Side-chain swaps in a nanobody designed against a DUF1127 domain-containing protein

The target is a DUF1127 domain-containing protein from Methylocystaceae.

Target sequence: MLCTTRTPRRRVRQVSTLDAMTESLRGLRARQDCVTEDDLKREGFTSAELAAHGEEARARVRRLEHAQAH

Starting nanobody, numbered sequentially along the chain: QVQLVESGGGLVQAGGSLRLSCAASGFTSNFPVAHWYRQAPGKEREWVAAIRWAGDSTHYADSVKGRFTISRDNAKNTVYLQMNSLKPEDTAVYYCNVREYRSVGDVGDYWGQGTQVTVSS

Backbone model:
Amino acid sequence: MLCTTRTPRRRVRQVSTLDAMTESLRGLRARQDCVTEDDLKREGFTSAELAAHGEEARARVRRLEHAQAH
Amino acid sequence: QVQLVESGGGLVQAGGSLRLSCAASGFTSNFPVAHWYRQAPGKEREWVAAIRWAGDSTHYADSVKGRFTISRDNAKNTVYLQMNSLKPEDTAVYYCNVREYRSVGDVGDYWGQGTQVTVSS
């Protein structure tokens, strides 16, 4: 017997940690020249998340900033 | 639209405690981050504490570490700031802020109206 149960949940957009970190870093960069790990921790990212995604997030921001300059 | 309602401010003697509340609703993503800021008369607004809504990640300004605790109640969608060992320099308007990451280039930044905390000596 197939029983499909729809869980009643508030519909929310699923945002990856990397996307959120990229956007947080981009926003901080618009306000200051140097963004530290502590700045990102203030935005809610854990040390483990920063270790896992920090290099790629910074690379993505550099690409976005380069694209906007053109 | 995210709605924020603050409460819990008041007058308290030095050494006392207060708990601020920030009831939030209307999130459209899984990545809201709540903050408390404060602004004393004649000073710039300063960051106090942050909590990630979906997790237990908390961070504090050095000036409040060990005295203030940020927490949340998922069932009530409410963030709290427990302020202990209050000092006159903690006197300020305290603001609840939520920053909601929805995608790259799409960030919600929402502020409450503020609640006054006055610490008398």
């Amino acid at each position: 017997m197939l029983c499909t149960t729809r869980t009643p949940r508030r519909r929310v957009r699923q945002v990856s940690t990397l996307d959120a970190m990229t956007e947080s870093l981009r926003g901080l960069r618009a306000r200051q020249d140097c963004v530290t790990e502590d700045d990102l921790k203030r935005e809610g990212f854990t040390s483990a998340e920063l270790a896992a995604h920090g290099e790629e997030a910074r690379a993505r921001v550099r690409r976005l900033e380069h694209a906007q300059a053109h | 639209q995210v709605q924020l309602v603050e409460s819990g401010g008041g007058l308290v003697q030095a050494g006392g405690s207060l708990r601020l509340s920030c009831a939030a609703s209307g999130f459209t993503s899984n990545f809201p981050v709540a903050h408390w800021y404060r602004q004393a008369p004649g000073k710039e607004r300063e960051w106090v504490a942050a909590i990630r809504w979906a997790g237990d990640s908390t961070h504090y300004a050095d000036s409040v570490k060990g005295r203030f605790t940020i927490s949340r109640d998922n069932a009530k969608n409410t963030v709290y700031l427990q302020m202990n060992s209050l000092k006159p320099e903690d006197t300020a308007v305290y603001y609840c802020n939520v920053r909601e990451y929805r995608s790259v280039g799409d960030v919600g930044d929402y502020w409450g109206q503020g609640t006054q905390v006055t610490v008398s000596s």

All structures and binding effects described here are computed predictions, not experimental measurements.

With p.Arg52His swapped into CDR2, the nanobody is predicted to bind more weakly than the starting design. Its Arg52 lies against target Gly44, hydrogen-bonds to that residue's backbone and forms a salt bridge with target Glu49. Histidine is shorter and mostly uncharged, so it probably cannot do both jobs, although the variant has no reliable pose in which to check this.

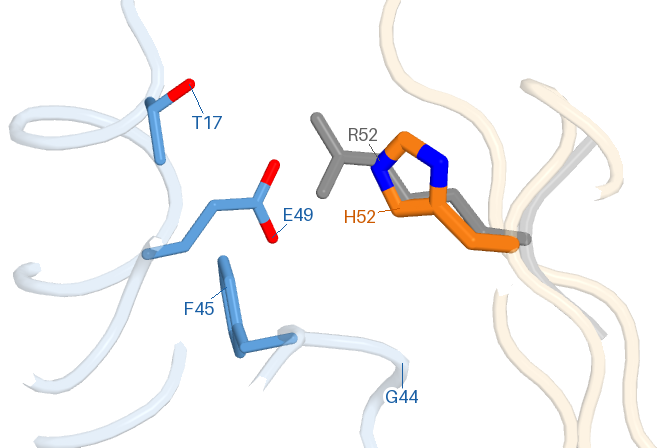
The p.Arg52His swap near target Gly44 and Glu49, with the old side chain in gray, the new one in orange and target residues in blue. Each close-up shows one of several predicted models, with close polar atoms joined by dashes; the discussion ignores those that don't recur across predictions.

For p.Tyr101Lys in CDR3, computed binding is essentially unaltered, and the starting design is retained. Like the tyrosine, the lysine rests on target Ala20, Glu23 and Ser24 and hydrogen-bonds to Ser24, while a salt bridge replaces the hydrogen bond to target Glu43. Binder Ser29 and Phe31 each lose a contact. A long chain with a polar tip seems able to stand in for the ring.

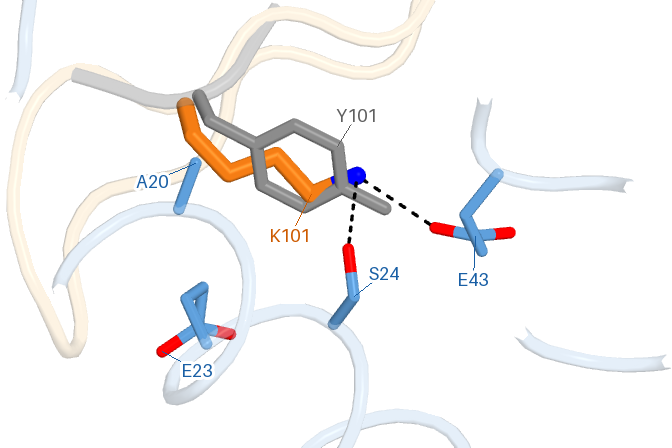
The p.Tyr101Lys swap with target Ala20, Glu23, Ser24 and Glu43.

For the design combining p.Asn30His, p.Arg52Thr and p.Ser57Val, predicted affinity falls sharply. In the starting nanobody, Asn30 of CDR1 hydrogen-bonds to target Arg13, Gln14 and Val15, Arg52 holds target Gly44 and Glu49, and Ser57 of CDR2 only grazes target Gly44 to Thr46. Disturbing two polar anchors at once is a plausible cause, but the pose is uncertain and no single swap can be blamed.

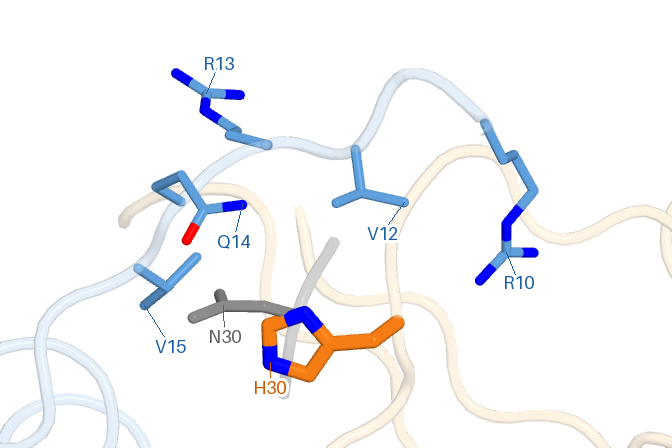
The p.Asn30His swap, with the variant laid onto the earlier design's pose, beside target Arg13, Gln14 and Val15.

The result for p.Ser103Ala in CDR3 is likely better binding, and this becomes the best design so far. The serine only brushes target Arg13, Val15 and Glu23, and the alanine stays just as peripheral, near Arg13 and Glu23. The contacts do not explain the gain.

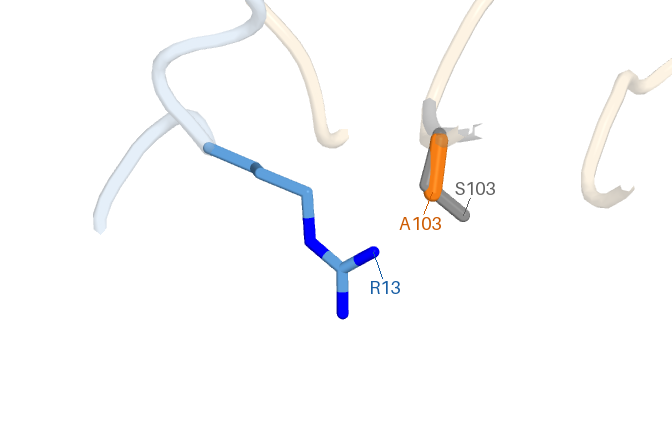
The p.Ser103Ala swap beside target Arg13.

The p.Ala50Val design looks, in the model, like a better binder than the best design so far, and the swap is kept. Alanine at this CDR2 position touches target Arg42, whereas valine reaches both Arg42 and Gly44. The branched side chain probably fills space where the target's helix turns into a loop. Elsewhere, binder Phe31 gains contact with target Val15, and binder Val33 loses contact with target Glu43.

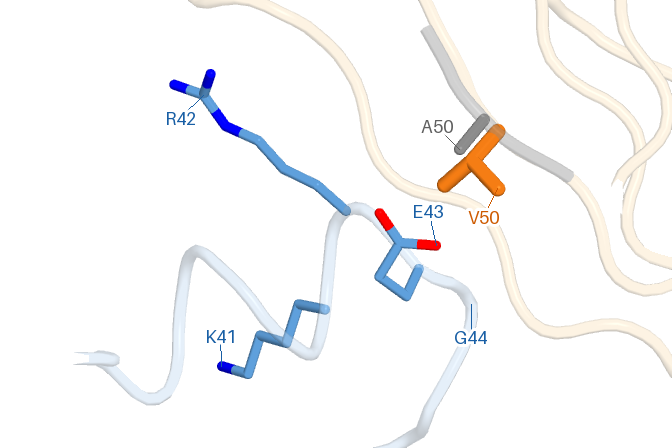
The p.Ala50Val swap against target Lys41 to Gly44.

Swapping in p.Ser57Ala leaves predicted binding much like that of the best design so far, so serine stays. By this stage, binder Ser57 hydrogen-bonds to the backbone of target Gly44. Alanine lacks the hydroxyl and makes only glancing contact with target Gly44 and Thr46, which suggests that the bond contributes little.

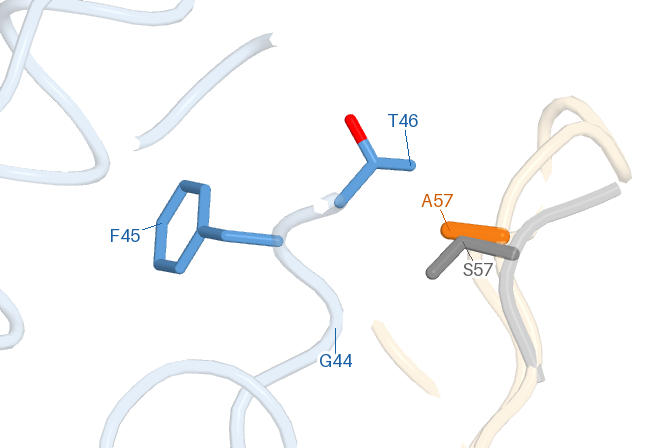
The p.Ser57Ala swap near target Gly44, Phe45 and Thr46.

Computed binding is weaker for p.His59Asn in CDR2, and the swap is dropped. The histidine hydrogen-bonds to target Asp38 and lies against target Lys41 and Arg42, while the smaller asparagine hardly reaches Lys41. Binder Val104 and Asp106 also lose their contacts in CDR3. A ring seems to suit the long hydrocarbon stems of these basic target residues better than a short amide does.

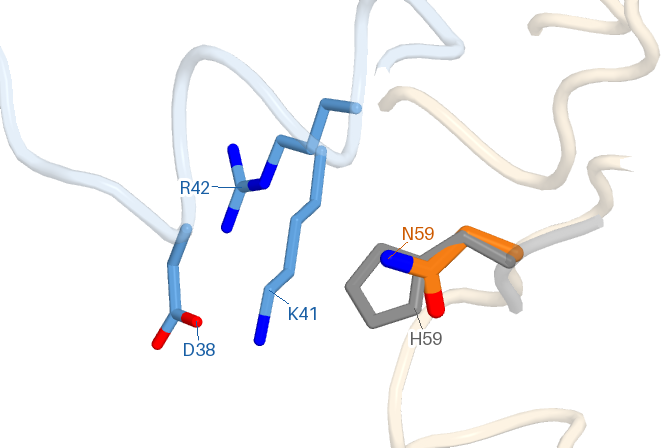
The p.His59Asn swap with target Asp38, Lys41 and Arg42.

For the design with p.His59Tyr and p.Arg99Lys, predicted affinity rises, and both swaps are carried forward. Binder Tyr59 preserves the hydrogen bond to target Asp38 and the contacts with Lys41 and Arg42, and it now rests against Asp38 as well. In CDR3, Lys99 gives up the salt bridge that arginine made with target Glu43. The larger ring is a plausible source of the gain, but the two swaps are not tested separately.

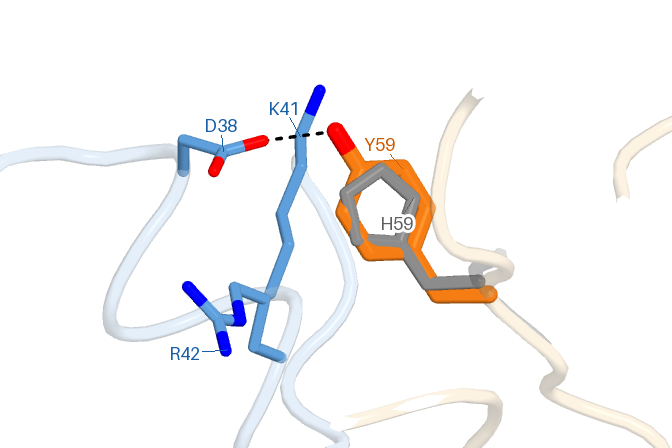
The p.His59Tyr swap with target Asp38, Lys41 and Arg42.

The outcome for p.Arg102Asn in CDR3 is likely much worse binding, so arginine stays. Binder Arg102 lies against target Arg13, whereas asparagine only skims Arg13 and Val15. Binder Ser29 and Asp106 lose their contacts with Arg13 too, and binder Phe31 separates from Val15. A large side chain here may help hold this target loop between CDR1 and CDR3.

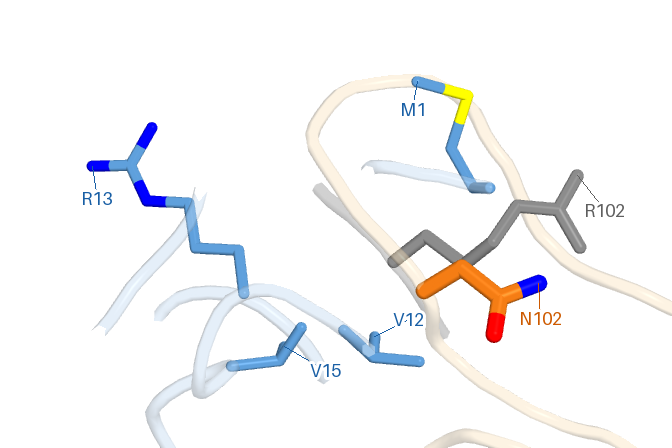
The p.Arg102Asn swap near target Val12, Arg13 and Val15.

The p.Gly105Tyr design is predicted to be neither a better nor a worse binder than the best design so far, and it is not adopted. The backbone hydrogen bond from this CDR3 position to target Glu23 survives, and the new ring meets target Arg26. Binder Val104, however, loses contact with target Asp19. There appears to be room for bulk here, with the gain and loss perhaps cancelling.

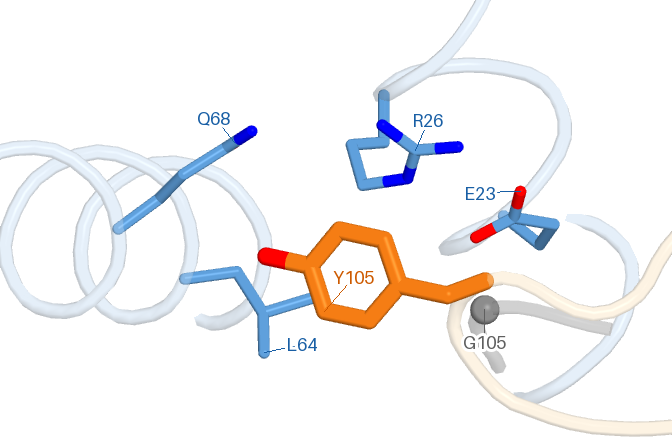
The p.Gly105Tyr swap with target Glu23, Arg26, Leu64 and Gln68.

With p.Arg52Ser swapped in, the nanobody is predicted to be a far weaker binder, and the swap is discarded. Serine loses both the hydrogen bond to the backbone of target Gly44 and the salt bridge with target Glu49, leaving only a faint contact with Gly44. Together with the histidine result, this suggests that the site needs arginine's reach and positive charge.

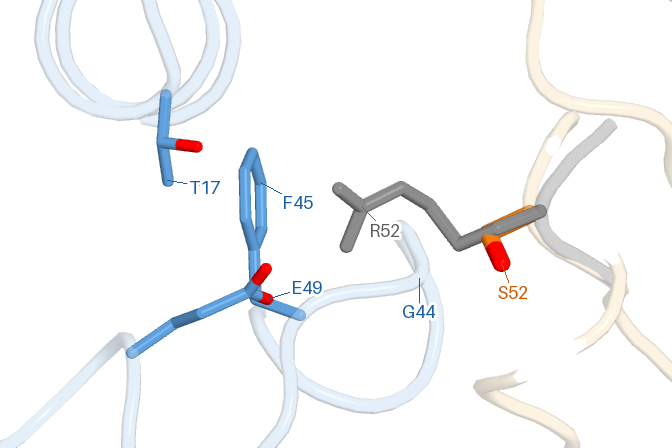
The p.Arg52Ser swap near target Gly44, Phe45 and Glu49.

Computed binding for p.Phe31Trp together with p.Arg102Tyr is about unchanged, and the pair is not adopted. In CDR1, tryptophan covers the same largely hydrophobic patch as phenylalanine, formed by target Val15, Thr17, Ala20 and Phe45. Binder Tyr102 makes a backbone hydrogen bond to target Arg13 in place of the arginine's close packing. Positive charge at binder position 102 thus seems dispensable, at least alongside Trp31.

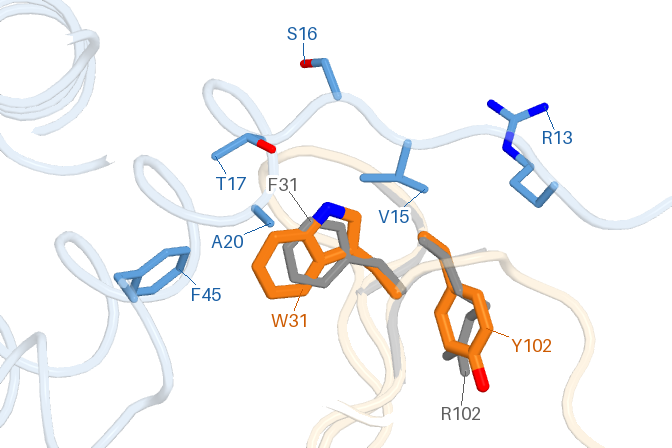
The p.Phe31Trp and p.Arg102Tyr swaps with target Arg13, Val15, Thr17, Ala20 and Phe45.

For p.Asn30His alone, predicted affinity falls steeply, and asparagine is retained. Binder Asn30 pairs backbone to backbone with target Arg13, hydrogen-bonds to and lies against Gln14, and bonds to the backbone of Val15. Histidine keeps only a marginal contact with Val15. Binder Thr28 and Ser29 also let go of Arg13, and binder Phe31 leaves target Phe45. The compact amide probably aligns CDR1 with the target loop in a way the bulkier ring cannot.

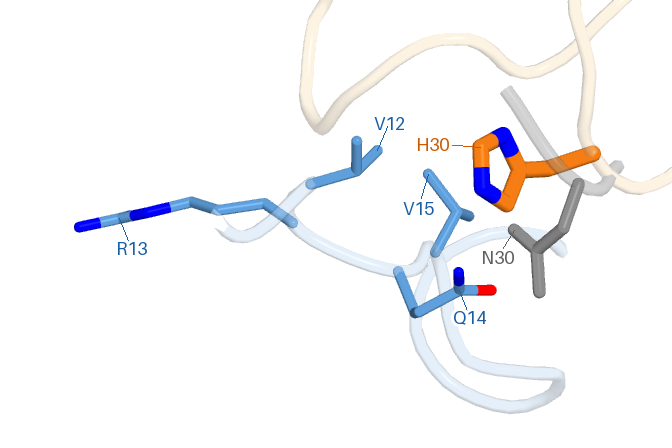
The p.Asn30His swap beside target Val12 to Val15.

The result for p.Tyr101Val is likely much worse binding, so tyrosine stays. Valine still touches target Ala20 and Glu23 but loses both the packing and the hydrogen bond at target Ser24. Binder Val104 comes away from target Asp19 and Thr22, and binder Ser29 from target Arg13. Since lysine is tolerated here, reach along the target helix seems to matter more than aromatic character.

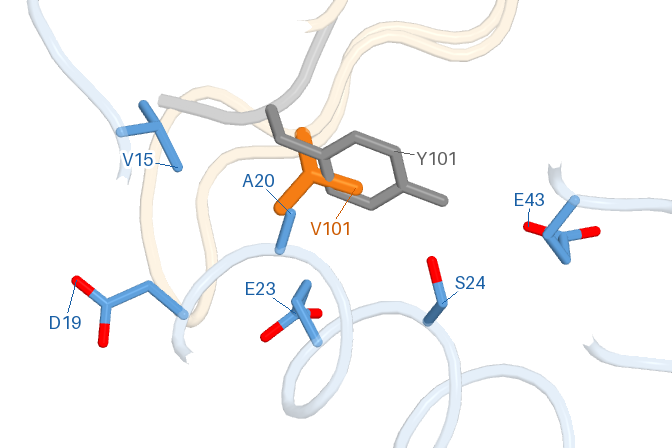
The p.Tyr101Val swap with target Ala20, Glu23, Ser24 and Glu43.

The p.Val50Ala design looks, by prediction, like a far worse binder than the best design so far, and valine is kept. Returning to alanine removes the contact with target Gly44 and leaves little with target Arg42. Binder Lys99 moves against target Glu43, apparently without compensating. The reversal supports the inference that valine fills a useful space.

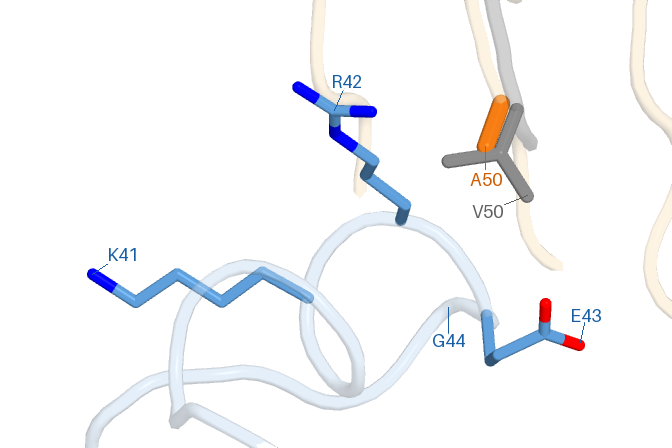
The p.Val50Ala swap against target Lys41 to Gly44.

With p.Phe31Trp, p.Pro32Gln and p.Arg102Tyr swapped in together, the nanobody is predicted to be a stronger binder, and all three are carried forward. Binder Trp31 keeps the phenylalanine's contacts and adds a hydrogen bond to target Thr17, while Tyr102 lies against target Arg13 as arginine did. Binder Lys99 forms a salt bridge with target Glu43, and Tyr101 loses its hydrogen bond to target Ser24. Because the other two swaps are neutral as a pair, p.Pro32Gln makes the difference in this combination. Neither proline nor glutamine here makes lasting contact with the target, so removing the rigid proline may act indirectly, letting CDR1 seat the tryptophan better.

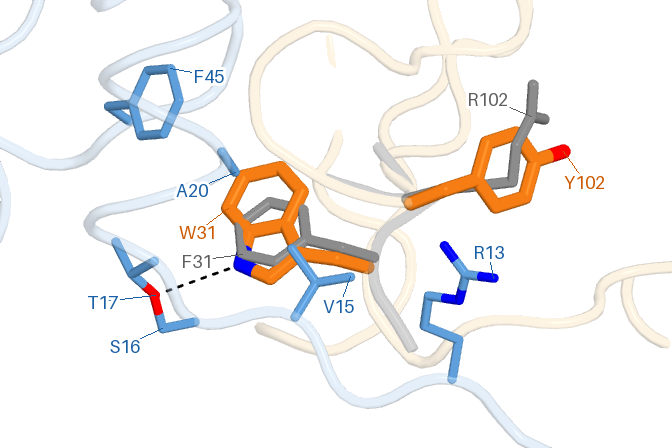
The p.Phe31Trp and p.Arg102Tyr swaps with target Arg13, Val15, Thr17, Ala20 and Phe45.

Computed binding is weaker for p.Lys99Arg with p.Ala103Val, and neither is kept. Arginine retains the salt bridge to target Glu43 and avoids the lysine's close approach to the like-charged target Arg31. Binder Val103 presses on target Arg13, which alanine only brushes, but neighbouring Val104 loses contact with target Asp19. The contacts do not clearly account for the decline, and it cannot be assigned to either swap.

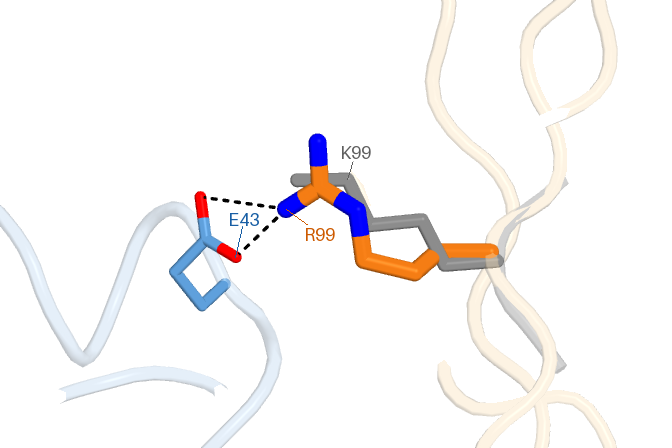
The p.Lys99Arg swap beside target Glu43.

The best design overall carries p.Phe31Trp, p.Pro32Gln, p.Ala50Val, p.His59Tyr, p.Arg99Lys, p.Arg102Tyr and p.Ser103Ala. It is predicted to bind far better than the starting nanobody, and its interface is modelled with confidence.

Best design: QVQLVESGGGLVQAGGSLRLSCAASGFTSNWQVAHWYRQAPGKEREWVAVIRWAGDSTYYADSVKGRFTISRDNAKNTVYLQMNSLKPEDTAVYYCNVKEYYAVGDVGDYWGQGTQVTVSS

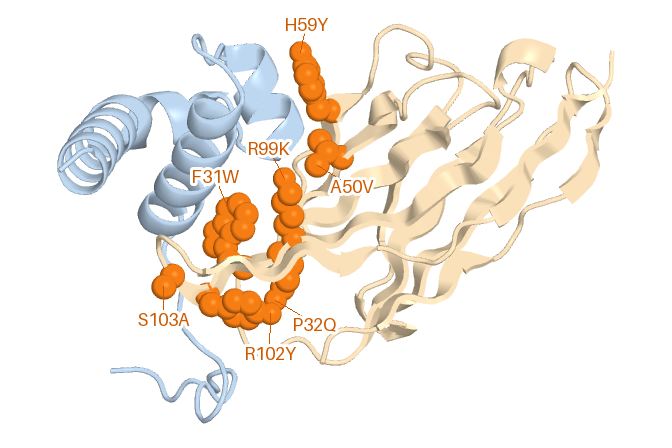
The whole final complex, with the target in pale blue, the binder in pale orange and side chains that differ from the start as orange spheres.

The predictions favor a binder that holds three parts of this target. At the target loop from Arg13 to Val15, they favor the small hydrogen-bonding amide of binder Asn30 and a large side chain, arginine or tyrosine, at binder position 102. An aromatic residue at binder position 31 covers the adjacent hydrophobic patch, with tryptophan doing best when Gln32 replaces the proline beside it. Along the target helix from Ala20 to Ser24, binder position 101 calls for a long side chain such as tyrosine or lysine. From target Asp38 to Glu49, the preferred binder residues are valine at 50 to fill space, arginine at 52 to reach Gly44 and Glu49, and a hydrogen-bonding ring at 59, with a basic residue at 99 facing Glu43.

Alanine is favored over serine at binder position 103, while the swaps tried alone at 57 and 105 make little predicted difference. The changes to avoid, according to the predictions, are histidine at binder position 30 and shorter side chains at 50, 52, 59, 101 and 102, several of which also loosen contacts elsewhere in the interface.